Nanobody design against an AsnC-family transcriptional regulator from Marinovum

The binder covers one face of a helix on this regulator, the loop that follows it and the neighbouring strands, a surface of mixed hydrophobic and charged side chains. Every effect on binding described here comes from computed scoring of the interface rather than from an experiment, and the structures are computed too.

Target sequence, possibly one domain of the protein: MTTCVFVQLRCKPGTTYKVAEEIVLREIHSELYSTSGDFDLMLKLYIPESEDVGKYINDHLLDIAGIERSRTTLTFKAF

Starting nanobody, 113 residues: DVQLVESGGGLVQPGGSLRLSCAASESISRFFYTAWYRQGPGEQRELVAVIFDNGRTSYADSVKGRFTISRDNAKNMVYLLMSNLRPEDTAVYYCNRPGVTPWGQGTQVTVSS

Backbone model:
Amino acid sequence: MTTCVFVQLRCKPGTTYKVAEEIVLREIHSELYSTSGDFDLMLKLYIPESEDVGKYINDHLLDIAGIERSRTTLTFKAF
Amino acid sequence: DVQLVESGGGLVQPGGSLRLSCAASESISRFFYTAWYRQGPGEQRELVAVIFDNGRTSYADSVKGRFTISRDNAKNMVYLLMSNLRPEDTAVYYCNRPGVTPWGQGTQVTVSS
Repeated sequence: MTTCVFVQLRCKPGTTYKVAEEIVLREIHSELYSTSGDFDLMLKLYIPESEDVGKYINDHLLDIAGIERSRTTLTFKAF
Repeated sequence: DVQLVESGGGLVQPGGSLRLSCAASESISRFFYTAWYRQGPGEQRELVAVIFDNGRTSYADSVKGRFTISRDNAKNMVYLLMSNLRPEDTAVYYCNRPGVTPWGQGTQVTVSS
């Protein structure tokens, strides 16, 4: 069983593609988009229900060099 | 509704080459990236190569130096040139892009003497 989570990432100037490349190589996402506004990337990922969401994201995503900020959005139901 | 259709697979001897093709129903220049994946018998699907909209490419360690991903925006095609093929490269190969798109049927590559 998994939980669907969205994560927005703000990247240091010039690092967005380097961050995206690492995400793709790690294969941790189900979807990955470049975005406008206050964030540069939007990820959709599925996290095992046995895992703590915050710890999972820290361990698998946020150690990538170039990430300045992140915002995690939990989901309840898909429509 | 974007569709990605894989082709070009086949049976090849070790050391041989194949070029896989991925045909898109829409302009590939609008995708953040397009990637090739593969799934061997009883294995999970794994990333092989990625090409981003700015031309940046990256490869899984297992295929570096042997495989080359490329694209042709005018033809809406992404290619995977596979050289020096080994039996462990035997798999169904899939192309995909970011967003919710069902995986295609894939194209079978079999490397056997």

Numbering runs sequentially along each chain and follows no antibody scheme. On the target, Y17, K18, A20, E21, V24 and L25 are helical, E27 and H29 lie in the loop, and S30 to S34 and L41 are in strands. The nanobody meets them mainly through CDR1, CDR2 and framework residue L47. Swaps always refer to the binder, and each candidate is made from and compared with the working design, the best so far.

N54F, in CDR2, is expected to give a weaker binder. The phenylalanine rests against target Y17, as the asparagine does. Binder R56 gains contact with target E21, but binder F32 loses the target strand residues L32, Y33 and S34. That loss may outweigh anything the new ring offers.

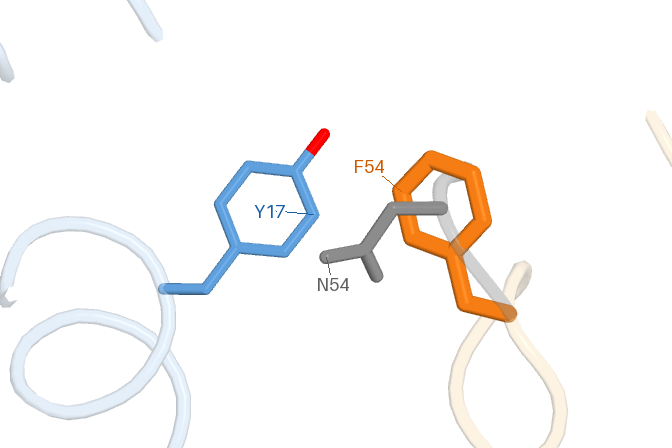
N54F beside target Y17, with the old side chain gray, the new one orange and target residues blue. Each close-up shows one of several predicted models, with close polar atoms joined by dashes; some don't hold up in repeat predictions, and the text doesn't count them.

With F52M, also in CDR2, the candidate is expected to bind more weakly. Phenylalanine lies across Y17, A20 and E21 of the target helix, while methionine keeps Y17 and E21 but misses A20. A flexible chain probably covers this patch less well than a flat ring.

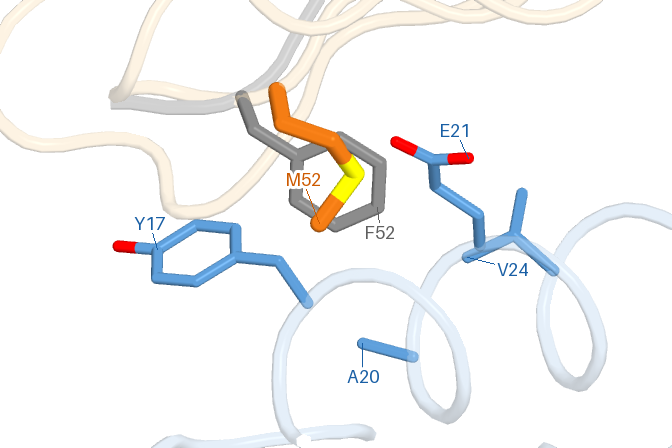
F52M with target Y17, A20, E21 and V24.

The CDR1 swap Y33L is expected to make a far weaker binder. Binder Y33 sits against target V24 and L32 and hydrogen-bonds to target H29. Leucine is shorter and has no hydroxyl, which may matter, but the variant cannot be placed reliably enough to read its contacts.

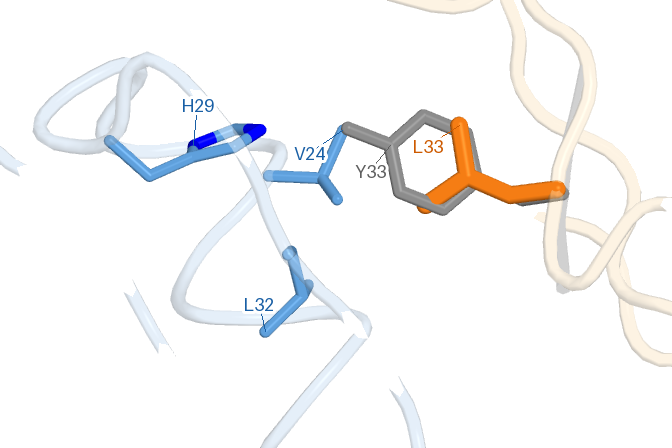
Y33L with target V24, H29 and L32.

S58A, in CDR2, yields what is expected to be a stronger binder. Serine touches target E21 and hydrogen-bonds to it. Alanine gives up the bond, stays against E21 and adds target L25. A methyl group plausibly suits the leucine, and a surface hydrogen bond can be worth little when water competes for it. S58A enters the working design.

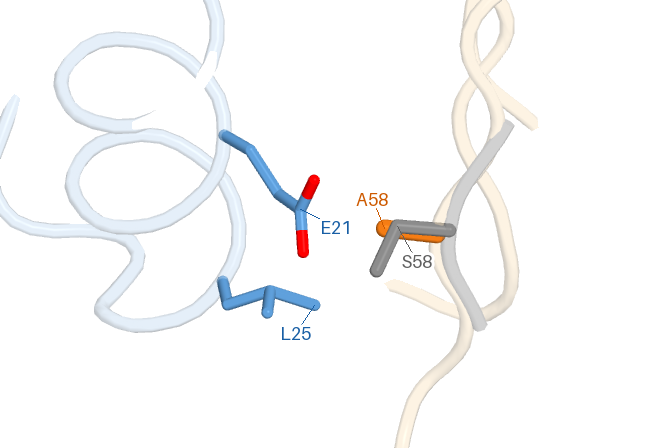
S58A with target E21 and L25.

A far weaker binder is expected from D53W in CDR2. Aspartate leans on target Y17 and hydrogen-bonds to it. Tryptophan still touches Y17 and bonds to target E21 instead, but the nanobody shifts. Binder F32 trades target L32, Y33 and S34 for E21, and binder F52 reaches target L25. The bulky indole seems to fit only by moving CDR1 off the strand.

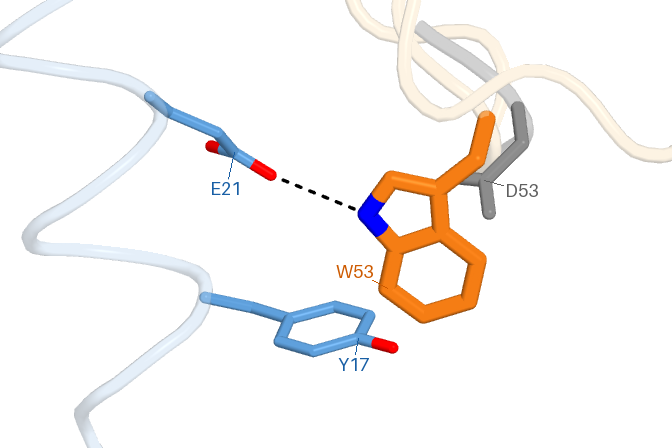
D53W with target Y17 and E21, the old binder overlaid on the new pose.

The CDR2 pair N54E and T57R is expected to be a weaker binder. Position 54 loses target Y17 and brings a negative charge near target E21. T57 only grazes E21, and arginine finds no lasting partner. The nanobody shifts, again taking its F32 off the strand. Charge repulsion is a plausible cause, though the two swaps cannot be separated.

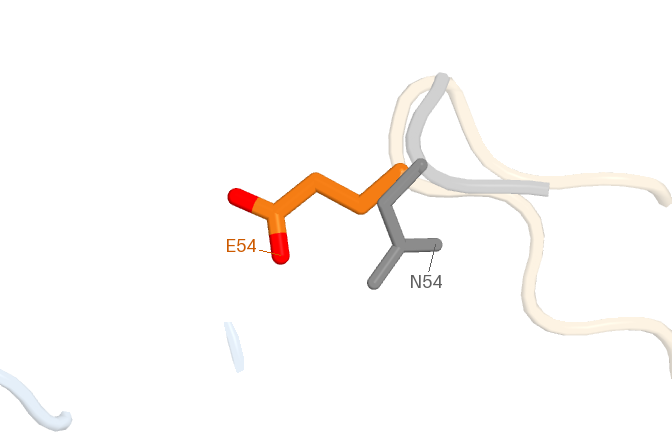
N54E, with the old binder overlaid on the new pose and no target residue near enough to draw.

For F52K in CDR2, the expectation is a much weaker binder. No dependable binding position emerges, so the lysine's contacts are unknown. A charged chain is presumably a poor substitute for a ring lying over target Y17 and A20, even with the acidic E21 nearby.

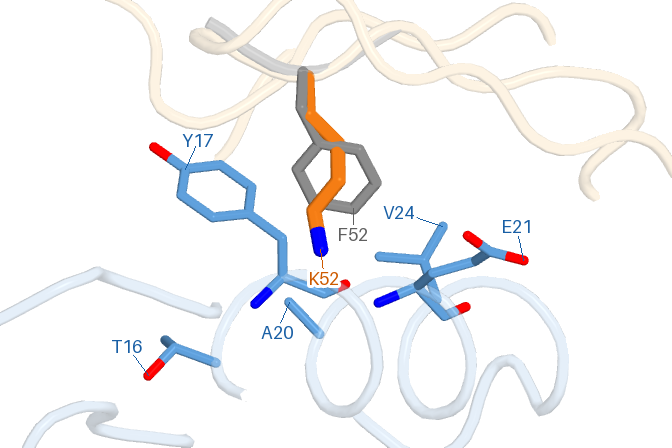
F52K, overlaid on the earlier design's pose, with target T16, Y17, A20, E21 and V24.

Combining F32M in CDR1 with D53H in CDR2 is expected to produce a far weaker binder. Binder F32 bridges the target's helix and strands, touching Y17, A20, L32, Y33, S34 and L41, whereas methionine reaches only A20 and E21. Histidine touches target Y17 without the aspartate's hydrogen bond. As the nanobody shifts, its Y33 loses target L32, and its L47 loses target V24 and a backbone hydrogen bond to E27. Removing the bridging ring may be the main problem, but either swap could contribute.

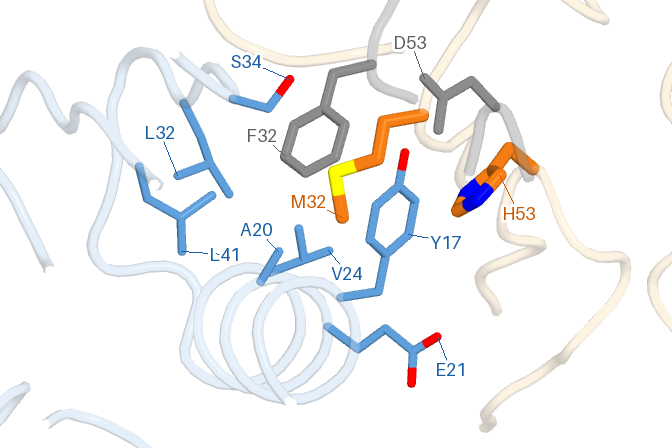
F32M and D53H with target Y17, A20, E21, V24, L32, S34 and L41.

The candidate carrying Y33H in CDR1 is expected to be a much weaker binder. Histidine keeps target V24 but loses the tyrosine's contact with L32 and its hydrogen bond to H29. The nanobody slides, gaining helix contacts at target E21 and L25 while its F32 leaves the strand. Taken with Y33L, this suggests the site needs tyrosine's long ring, its hydroxyl, or both.

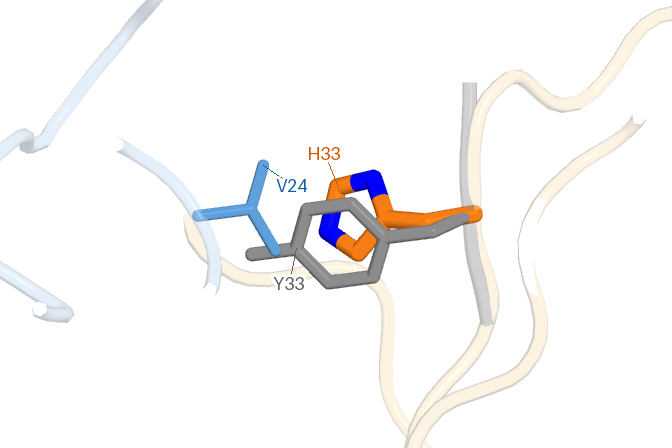
Y33H with target V24, the old binder overlaid on the new pose.

T57D and Y59I together, both in CDR2, leave expected binding about the same. Before and after, position 57 only brushes target E21 and position 59 only brushes target L25. Both seem too peripheral for these changes in charge and shape to matter. Neither swap is kept.

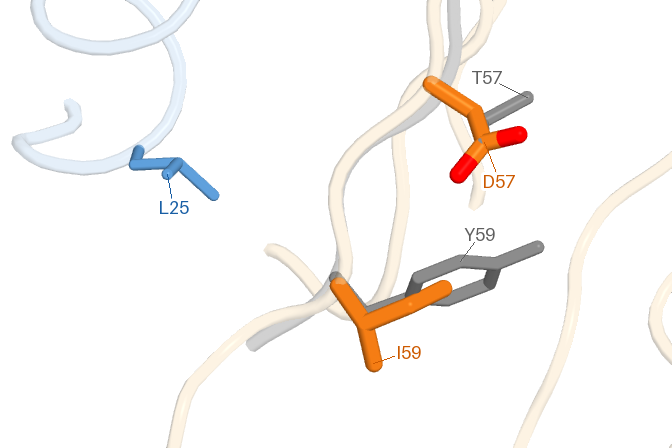
T57D and Y59I with target L25.

Pairing F52D with T57A in CDR2 gives a candidate expected to bind far more weakly. Its placement is too uncertain to assign contacts. Aspartate removes the ring from the target helix and would put an acid near target E21. Since position 57 has little contact to lose, F52D is the likelier cause, although it is not tested alone.

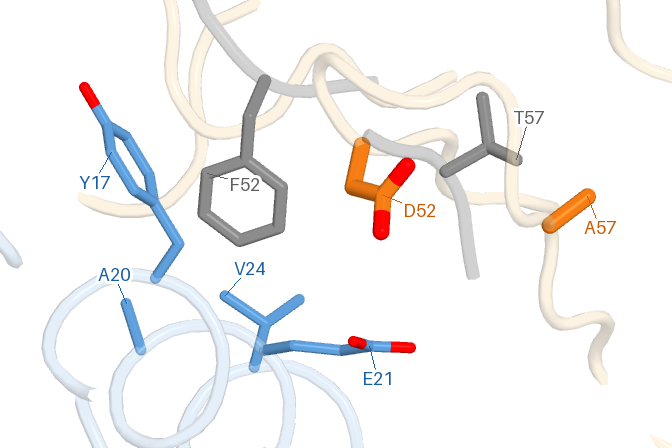
F52D and T57A with target Y17, A20, E21 and V24.

T34M in CDR1 with P98N in CDR3 is expected to be a stronger binder. Neither residue at binder position 34 makes lasting contact with the target. Proline 98 rests against target E31 and L32, while asparagine hydrogen-bonds to the backbone of target H29, and binder V100 now meets target E31. Replacing a rigid proline may let CDR3 settle along the strand, but an indirect effect of M34 is also possible. Both swaps join the working design.

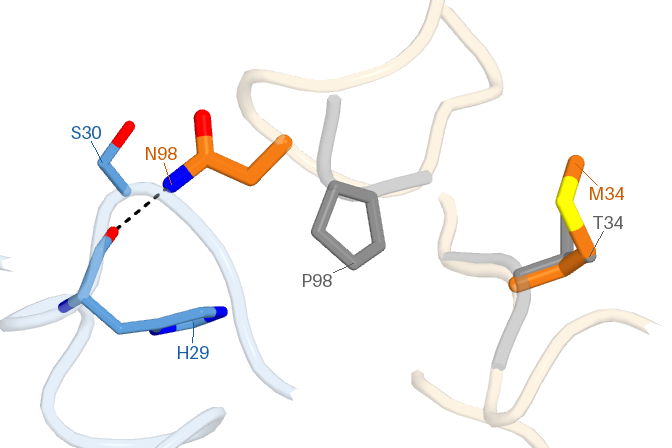
P98N and T34M with target H29 and S30, the old binder overlaid on the new pose.

F52L, back in CDR2, is expected to make a far weaker binder. Leucine touches target E21 and V24, giving up the phenylalanine's hold on Y17 and A20. Hydrophobicity alone is apparently not enough here. The longer methionine retains Y17, which may explain its smaller predicted penalty.

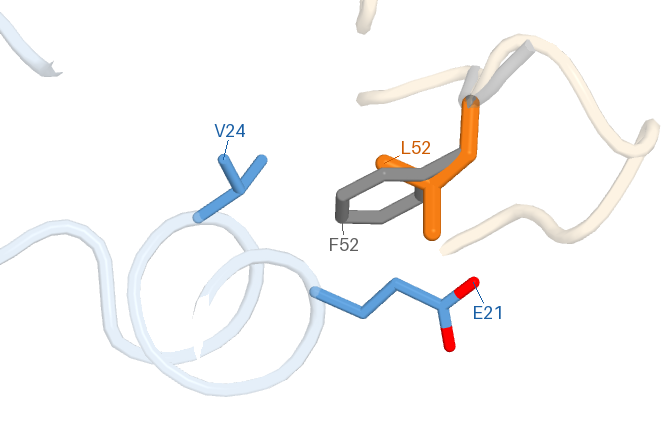
F52L with target E21 and V24, the old binder overlaid on the new pose.

A stronger binder is expected with V100A in CDR3. Alanine touches target E31 just as valine does, and the gain in contacts comes nearby. Binder N98 now forms a backbone-to-backbone hydrogen bond with target L32 and lies against target Y33. The smaller side chain probably lets the loop approach the strand closely enough to pair with it. V100A is carried forward.

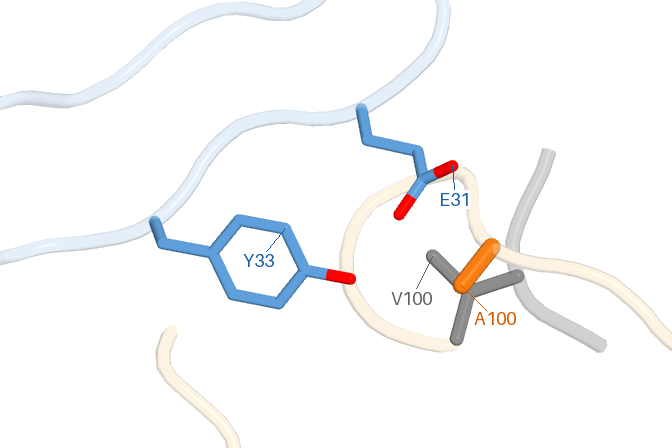
V100A with target E31 and Y33.

With D53S in CDR2, expected binding is essentially unchanged. Serine keeps a hydrogen bond to target Y17 but lacks the aspartate's packing against it. The negative charge appears dispensable, and the working design retains D53.

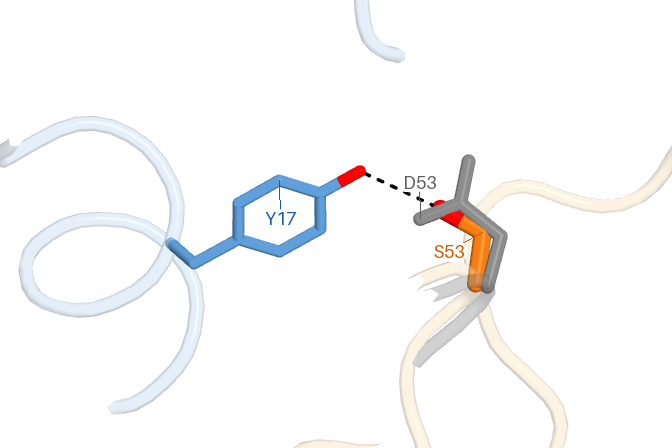
D53S with target Y17.

F32M in CDR1 and F52H in CDR2 together are expected to give a much weaker binder. The nanobody adopts a different position, with M32 against target D59 and H60, and H52 against target H60. Both phenylalanines normally meet target Y17 and A20, so losing the two probably leaves too little to hold the original site. Their separate shares are unknown.

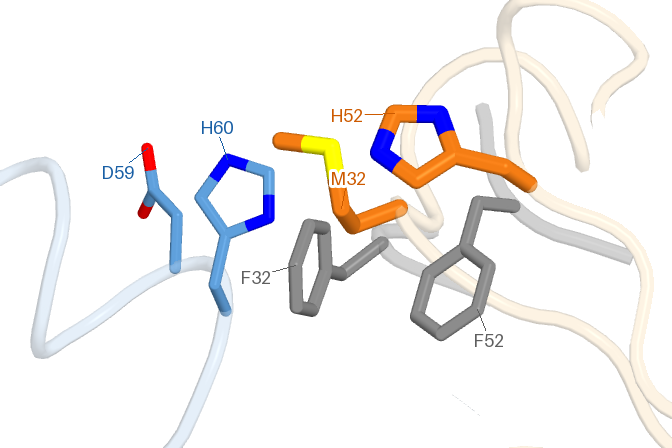
F32M and F52H with target D59 and H60, the old binder overlaid on the new pose.

The candidate with N54T in CDR2 and G99K in CDR3 is expected to be a far weaker binder. Position 54 leaves target Y17 and only skims E21. Glycine 99 hardly meets target S30 and E31, whereas lysine lies against E27, hydrogen-bonds to its backbone and pairs backbones with S30. However, the nanobody shifts toward the helix, and its F32 loses target L32, Y33 and S34. The new bonds apparently do not compensate, and neither swap can be singled out.

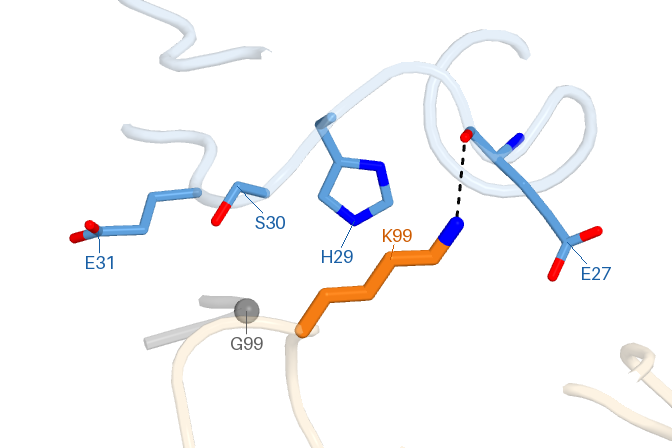
G99K with target E27, H29, S30 and E31.

D53M, in CDR2, is expected to bind about as well as the working design. Methionine loses the hydrogen bond to target Y17 and makes only glancing contact with it. That bond therefore seems optional, which supports bulk and rigidity as the trouble with tryptophan. The swap is not kept.

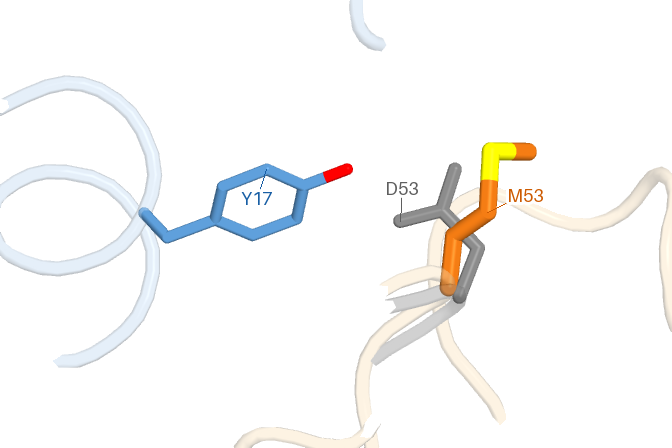
D53M with target Y17.

The best design overall carries T34M, S58A, P98N and V100A. It is expected to be a far stronger binder than the starting nanobody, and its interface is predicted with confidence.

Final sequence: DVQLVESGGGLVQPGGSLRLSCAASESISRFFYMAWYRQGPGEQRELVAVIFDNGRTAYADSVKGRFTISRDNAKNMVYLLMSNLRPEDTAVYYCNRNGATPWGQGTQVTVSS

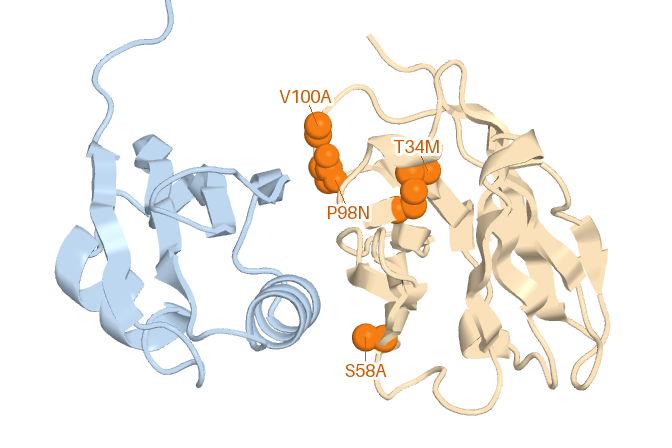
The final complex, with the target pale blue, the binder pale orange and side chains that differ from the start as orange spheres.

For this target, the predictions favor a binder that holds helix and strands together through aromatic side chains. Binder F32 spans the two, F52 covers target Y17, A20 and E21, and binder Y33 links target V24 and L32 while hydrogen-bonding to H29. Around them, binder L47 and V50 cover target V24, L47 also bonds to the loop at E27, and R56 forms a salt bridge with target E21. These three supporting positions are never varied, so their preferences are untested.

At the edges, the predictions favor alanine at binder position 58 beside target L25, and alanine at 100 with asparagine at 98, where CDR3 pairs with the target strand. Asparagine 98 is tested only alongside M34. Position 53 accepts aspartate, serine or methionine, and positions 57 and 59 tolerate the aspartate and isoleucine tried together.

The predictions argue against replacing the three central aromatics, putting a large ring at 53 or 54, and, less certainly, placing an acid at 52 or 54 near target E21. Above all, they favor keeping binder F32 on the strand, since every candidate that trades this contact for others is expected to be a weaker binder.